Nanobody substitutions against a bacterial WGR domain-containing protein

The site on this bacterial WGR domain-containing protein posed a problem of mixed chemistry. Its largely helical surface placed nonpolar side chains among histidines, arginines and lysines, so a binder had to exclude water from some groups while accommodating the polarity of their neighbors. All structures and binding outcomes here came from computation, and none was measured.

Target: MRMWMVPPETMCRQHLLGEHVELHMFVGTIKKGRGIDGFLEQRILEPFAIEQRHEALVAEMTRRGYNHKSPLYSPALPLKLKQVTVDAKASLTKLLRRCPECSALHSKIEKQ

Starting nanobody: EVQLVESGGGLVQAGGSLRLSCVASGITIEDSALAWYRQPPGNERDWVATIFRDLIFYADSVKGRFTVSRDNAKNTLYLQMNSLEPEDTATYYCWDIFNEIWGQGTLVTVSS

Here is the predicted structure of the unmutated complex.
Amino acid sequence: MRMWMVPPETMCRQHLLGEHVELHMFVGTIKKGRGIDGFLEQRILEPFAIEQRHEALVAEMTRRGYNHKSPLYSPALPLKLKQVTVDAKASLTKLLRRCPECSALHSKIEKQ
Amino acid sequence: EVQLVESGGGLVQAGGSLRLSCVASGITIEDSALAWYRQPPGNERDWVATIFRDLIFYADSVKGRFTVSRDNAKNTLYLQMNSLEPEDTATYYCWDIFNEIWGQGTLVTVSS
Repeated sequence: MRMWMVPPETMCRQHLLGEHVELHMFVGTIKKGRGIDGFLEQRILEPFAIEQRHEALVAEMTRRGYNHKSPLYSPALPLKLKQVTVDAKASLTKLLRRCPECSALHSKIEKQ
Repeated sequence: EVQLVESGGGLVQAGGSLRLSCVASGITIEDSALAWYRQPPGNERDWVATIFRDLIFYADSVKGRFTVSRDNAKNTLYLQMNSLEPEDTATYYCWDIFNEIWGQGTLVTVSS
């Protein structure tokens, strides 16, 4: 369970739809006031980016024809969390190493 | 109104198997994003598995031992648990991710 923060066009169907669902799981976890410190420490959750990331994922899902209606509204967040970011460059490196489909999409985009 | 009702919990010997059920009403599980969570005694709820359409994800601790499935005709989500270990002892919950609705839970106790 993580936010990748890489360009959604690079992500295969599984990772794209997976991150979309996982954003909703993060919101549910935050609303319960539970267990996000591990995600913050690992730099795999960027709390103040959740809504913007959701919009980016939905835009790419729409472009691909994955029509879903699942609005997301983040709860109020402590301002101290605004400085917590995900390293998108490191995330991209890990994604391309572990996922052949994402690597193929990335290579295709790099040729454009 | 969305409701989720878990059942199938009980006492089982280590190495044994158990199948949990989550009967849904007020939603169509075929179209839903659903998860299994578990709460070991005295601990926080831990993610077990997620299903959304053809996407299924498992926590590393249960991969190869647990299987999620659906019966759309019965509007029921299943968790098949094989090769059970004492560490699997917990109250198991199903969760409707998009509607943010939890079931009441069903207790699984694995004896050594």

Numbering is sequential along each chain and follows no antibody scheme. Every substitution was in the binder, and each step was compared with the working design, the best found up to that point.

F52T/I97F, placed in the starting design, shifted predicted binding very unfavorably. Binder F52 had rested against target V21, and I97 against target V21, H24 and M25. The variant could not be placed reliably. A phenyl ring may have crowded the space at 97, but the substitutions were not separated.

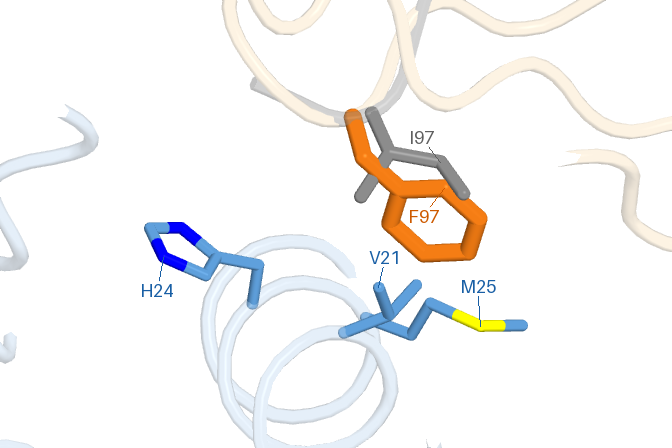
I97F laid onto the earlier pose by target V21, H24 and M25, with the old side chain gray, the new one orange and target residues blue. These views use one predicted model apiece and draw its polar contacts as dashes; the text follows the consensus of the predictions, so the two can differ.

R53E/D54F/W95R was expected to lower affinity sharply, and its binding geometry was uncertain. It relieved the like-charge pairing of binder R53 with target R13, but removed the salt bridge from D54 to that arginine. It also put a charge where W95 had covered target M25 and G28.

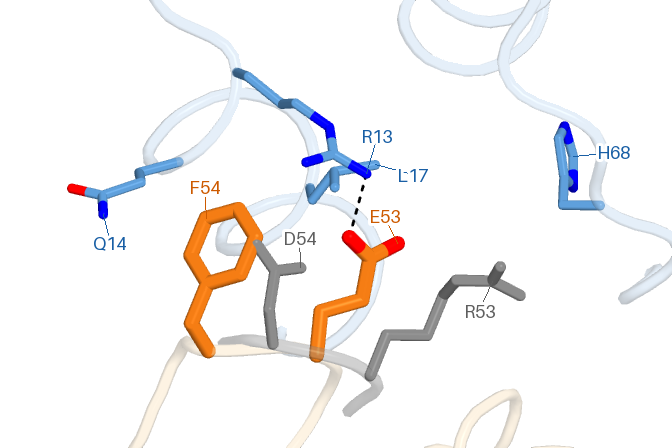
R53E and D54F with target R13, Q14, L17 and H68.

R53Q/L55R/F98S pushed predicted binding far downward, with no dependable pose. Binder L55 had lain against target Q14 and L17, and F98 against target H20, V21, H24 and S70. Making both polar plausibly cost more than neutralizing position 53 could repay.

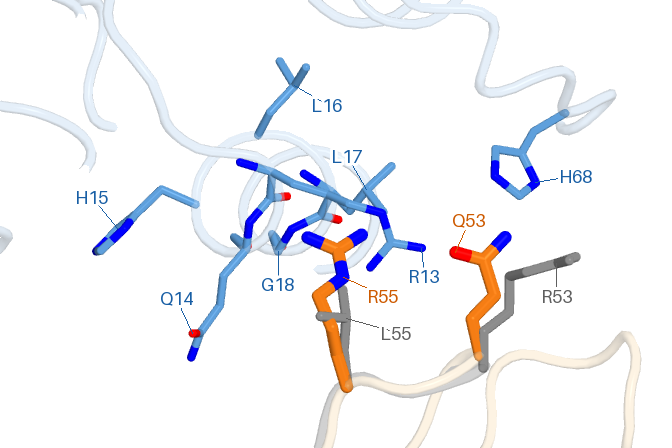
L55R and R53Q laid onto the earlier pose near target R13, Q14 and L17.

D54Q/L55N/I97Y shifted modelled binding strongly for the worse and left the pose unresolved. The binder gave up the charge facing target R13 and the leucine beside target L17, while taking on a large ring by target V21, H24 and M25. Any of these could have been responsible.

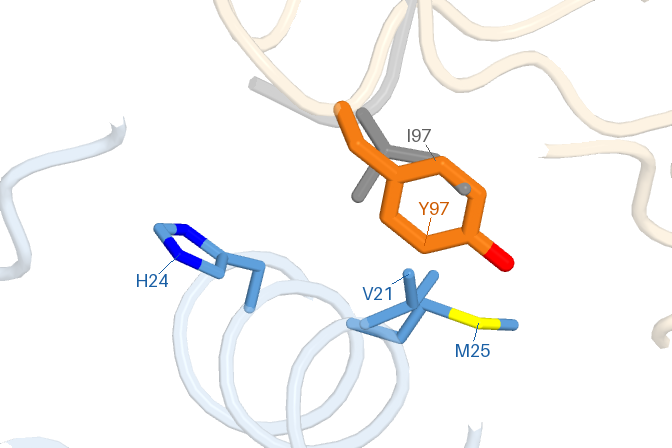
I97Y laid onto the earlier pose by target V21, H24 and M25.

F98Y was expected to lower affinity. The tyrosine kept the contacts with target H20, H24 and S70 and added a hydrogen bond to H20, but lost touch with target V21. The new bond apparently did not make up for the lost nonpolar contact.

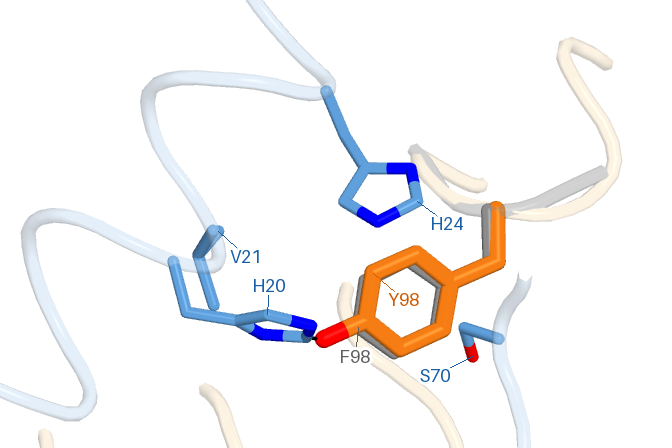
F98Y with target H20, V21, H24 and S70.

R53D/D54E pushed predicted binding downward. Two acids facing target R13 looked complementary, yet no reliable pose emerged. Lengthening binder D54 may have disturbed its salt bridge, although that change was not tested alone.

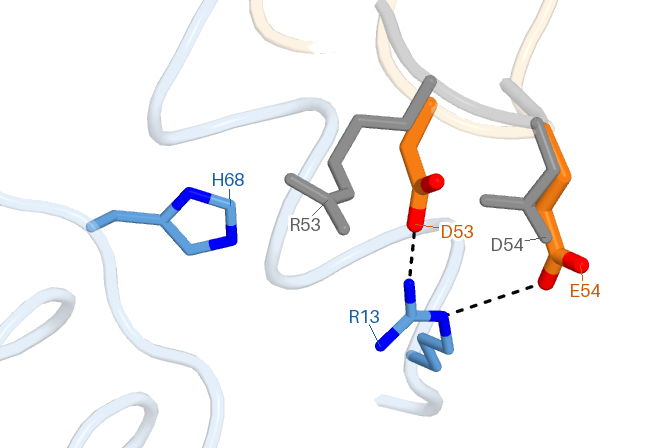
R53D and D54E with target R13 and H68.

F52S/W95D left predicted binding about where it was, and the working design was kept. Binder S52 only grazed target V21, while D95 gave up target M25 and G28 and just reached target K32. Binder R45 gained contact with target R34. The contacts did not readily explain why losing both rings cost so little.

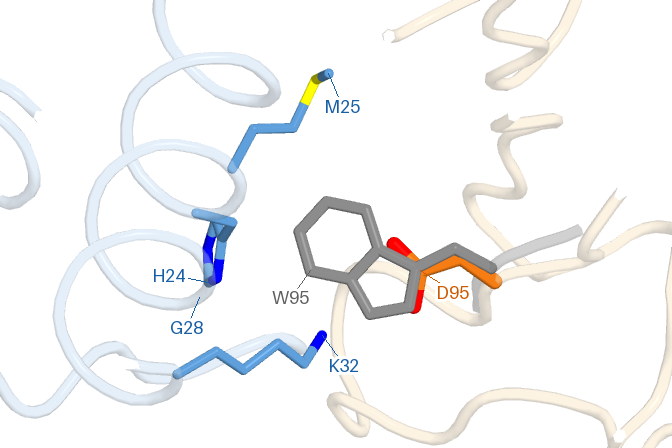
W95D with target H24, M25, G28 and K32.

R53Q/D54Y/L55N was expected to lower affinity greatly, and the model found no convincing placement. These CDR2 substitutions removed the repulsion from target R13, but also the salt bridge to it and the leucine against target Q14 and L17. The losses presumably dominated.

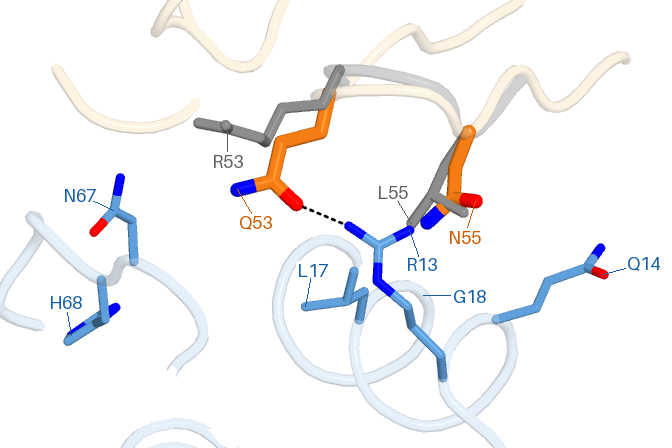
L55N and R53Q near target R13, Q14, L17 and N67.

A33V/F57G drove predicted binding steeply downward, again without a trustworthy pose. Binder A33 had sat against target V21, where valine may have been too bulky. F57 had covered target G18, whose lack of a side chain lets a ring approach the helix closely, and a glycine could not supply that cover.

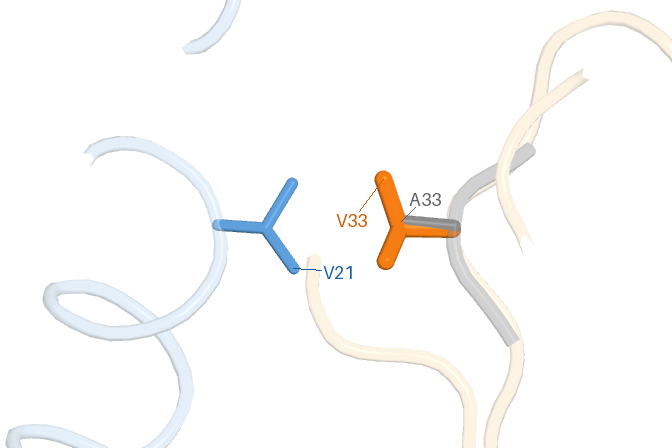
A33V laid onto the earlier pose beside target V21.

E100W shifted predicted binding unfavorably. Binder E100 had lain along target K31 and formed a salt bridge with it. The tryptophan variant had no well-defined pose, suggesting that a bulky, uncharged ring suited this lysine-bearing edge poorly.

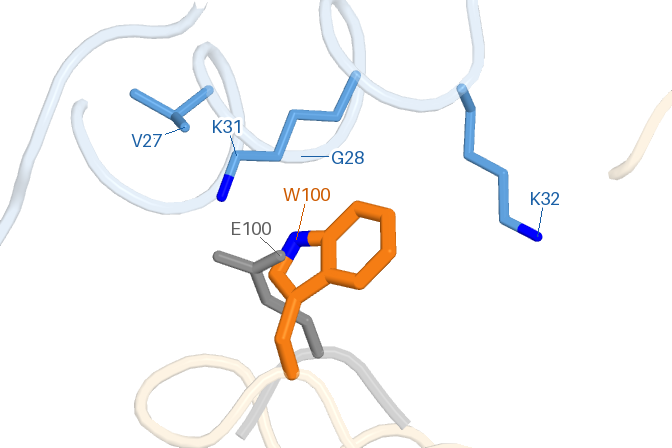
E100W with target V27, G28, K31 and K32.

T50I/F52V/R53K was expected to leave affinity roughly intact and was not adopted. Binder I50 settled against target V21 and M25, which threonine had only brushed, while V52 lost steady contact and K53 lightly touched target R13 and N67. The gain at 50 may have offset the loss at 52.

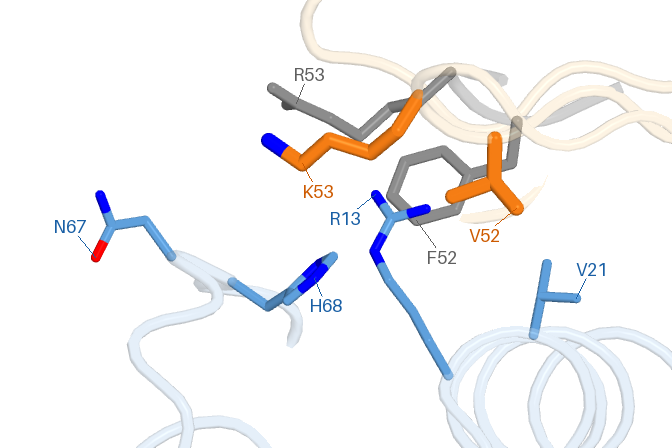
R53K and F52V with target R13, V21, N67 and H68.

E100D pushed predicted binding far upward and gave a new working design. The shorter acid lost the salt bridge to target K31 and only skimmed it and target G28, so the contacts did not explain the gain. Together with the tryptophan result, it hinted that this binder position favored a compact side chain.

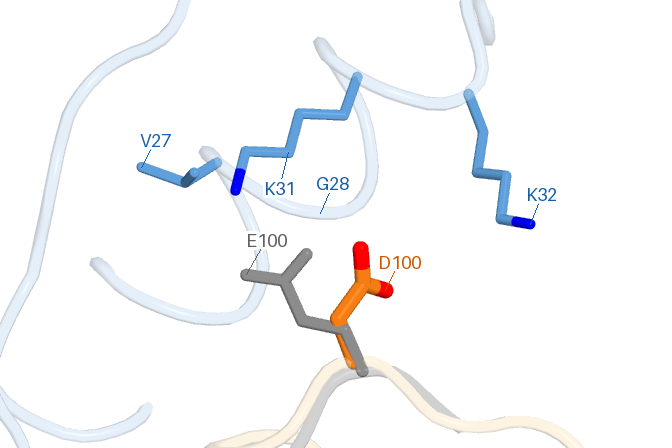
E100D with target V27, G28, K31 and K32.

T28I/F52Y, placed in that design, shifted predicted binding favorably, and both substitutions were carried forward. Binder position 28 had no steady contact before or after. Y52 kept target V21, extended to target L17 and H20, and hydrogen-bonded to H20. Elsewhere, binder T50 gained V21 and R53 gained L17, while A33 and F98 lost V21. A ring with a polar tip seemed well matched to this mixed patch, though its contribution was not isolated.

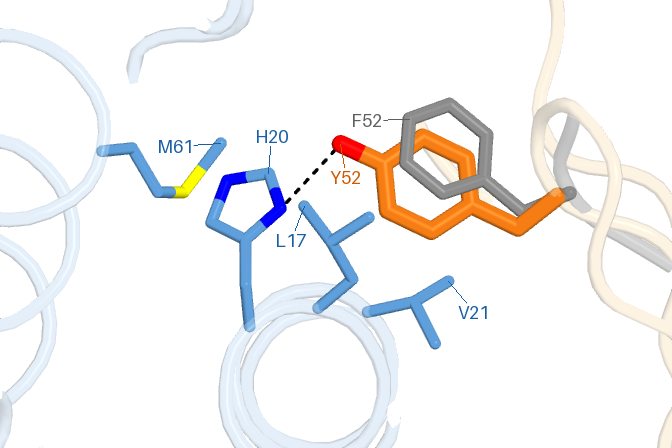
F52Y with target L17, H20, V21 and M61.

E30R/R53E/I56T was expected to raise affinity, and all three substitutions joined the working design. Binder R53 had touched target L17 and hydrogen-bonded to the backbone of target N67, whereas E53 formed a salt bridge with target R13. Binder position 30 stayed out of contact, T56 brushed target Q14, and A33 and F98 regained target V21. The charge reversal at 53 was a plausible but unproven contributor. Unlike in the earlier step containing R53E, binder D54 and W95 were retained.

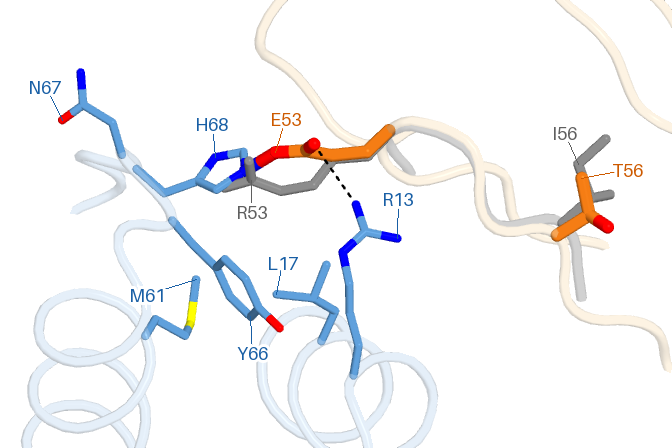
R53E and I56T near target R13, L17, N67 and H68.

T56I/F98D pushed predicted binding sharply downward. Binder I56 lost a faint contact with target Q14, and D98 traded the ring's contacts with target H20, V21, H24 and S70 for a hydrogen bond to S70. Binder T50 gained target M25 and E53 gained target L17, but A33 and I97 left V21, and R45 left target R34. Losing the ring was the likelier cause, since isoleucine at 56 had been tolerated earlier.

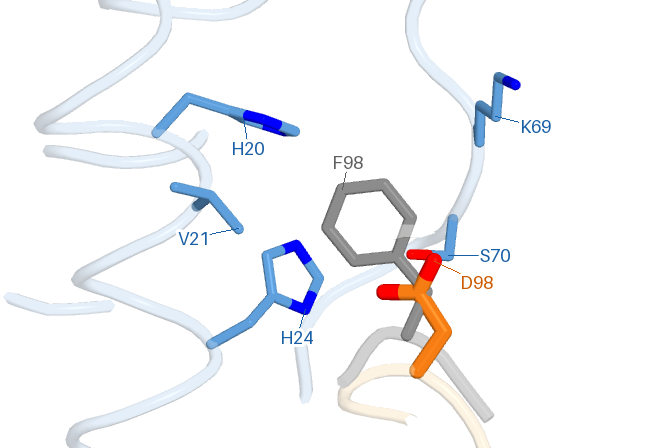
F98D with target H20, V21, H24, K69 and S70.

F57R/W95S shifted modelled binding unfavorably. Binder R57 exchanged contact with target Q14 and G18 for a salt bridge to target E22, and S95 no longer reached target M25 or G28. Binder Y37 also lost M25 and R45 lost its like-charge contact with target R34, while E53 gained target L17. The new ion pair apparently could not replace the lost aromatic cover.

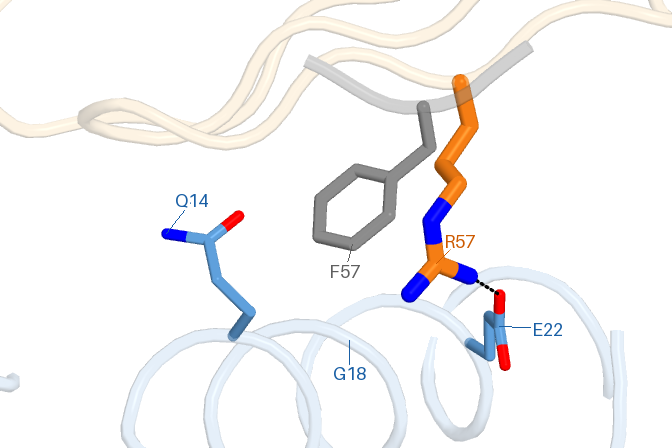
F57R with target Q14, G18 and E22.

The best design overall carried T28I/E30R/F52Y/R53E/I56T/E100D. It had a confidently modelled interface and was predicted to bind far better than the start.

Final nanobody: EVQLVESGGGLVQAGGSLRLSCVASGIIIRDSALAWYRQPPGNERDWVATIYEDLTFYADSVKGRFTVSRDNAKNTLYLQMNSLEPEDTATYYCWDIFNDIWGQGTLVTVSS

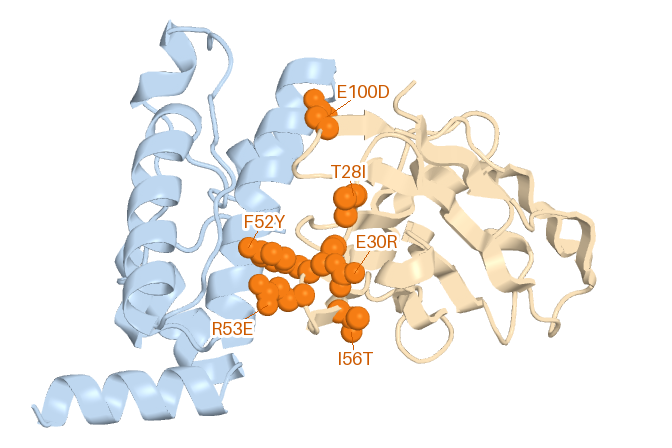
The final complex, with the target pale blue, the binder pale orange and side chains that differ from the start as orange spheres.

The predictions favored nonpolar cover over target L17, V21 and M25. Binder A33, T50, Y52, I97 and F98 surrounded V21, while Y37, W47, W95 and I97 covered M25, and L55 and F57 lay along target Q14, L17 and G18. Phenylalanine was preferred at binder 98, and the best design had tyrosine at 52, hydrogen-bonded to target H20, although smaller residues at 52 and 95 were tolerated in some combinations. At the charged edges, the predictions favored binder E53 and D54 facing target R13, and a short aspartate at 100 near target K31.

They argued against tryptophan at binder 100 and against trading nonpolar contact at 98 for a hydrogen bond. On the weaker evidence of combined substitutions, they also disfavored rings at 97, polar residues at 55, and replacing D54 or F57.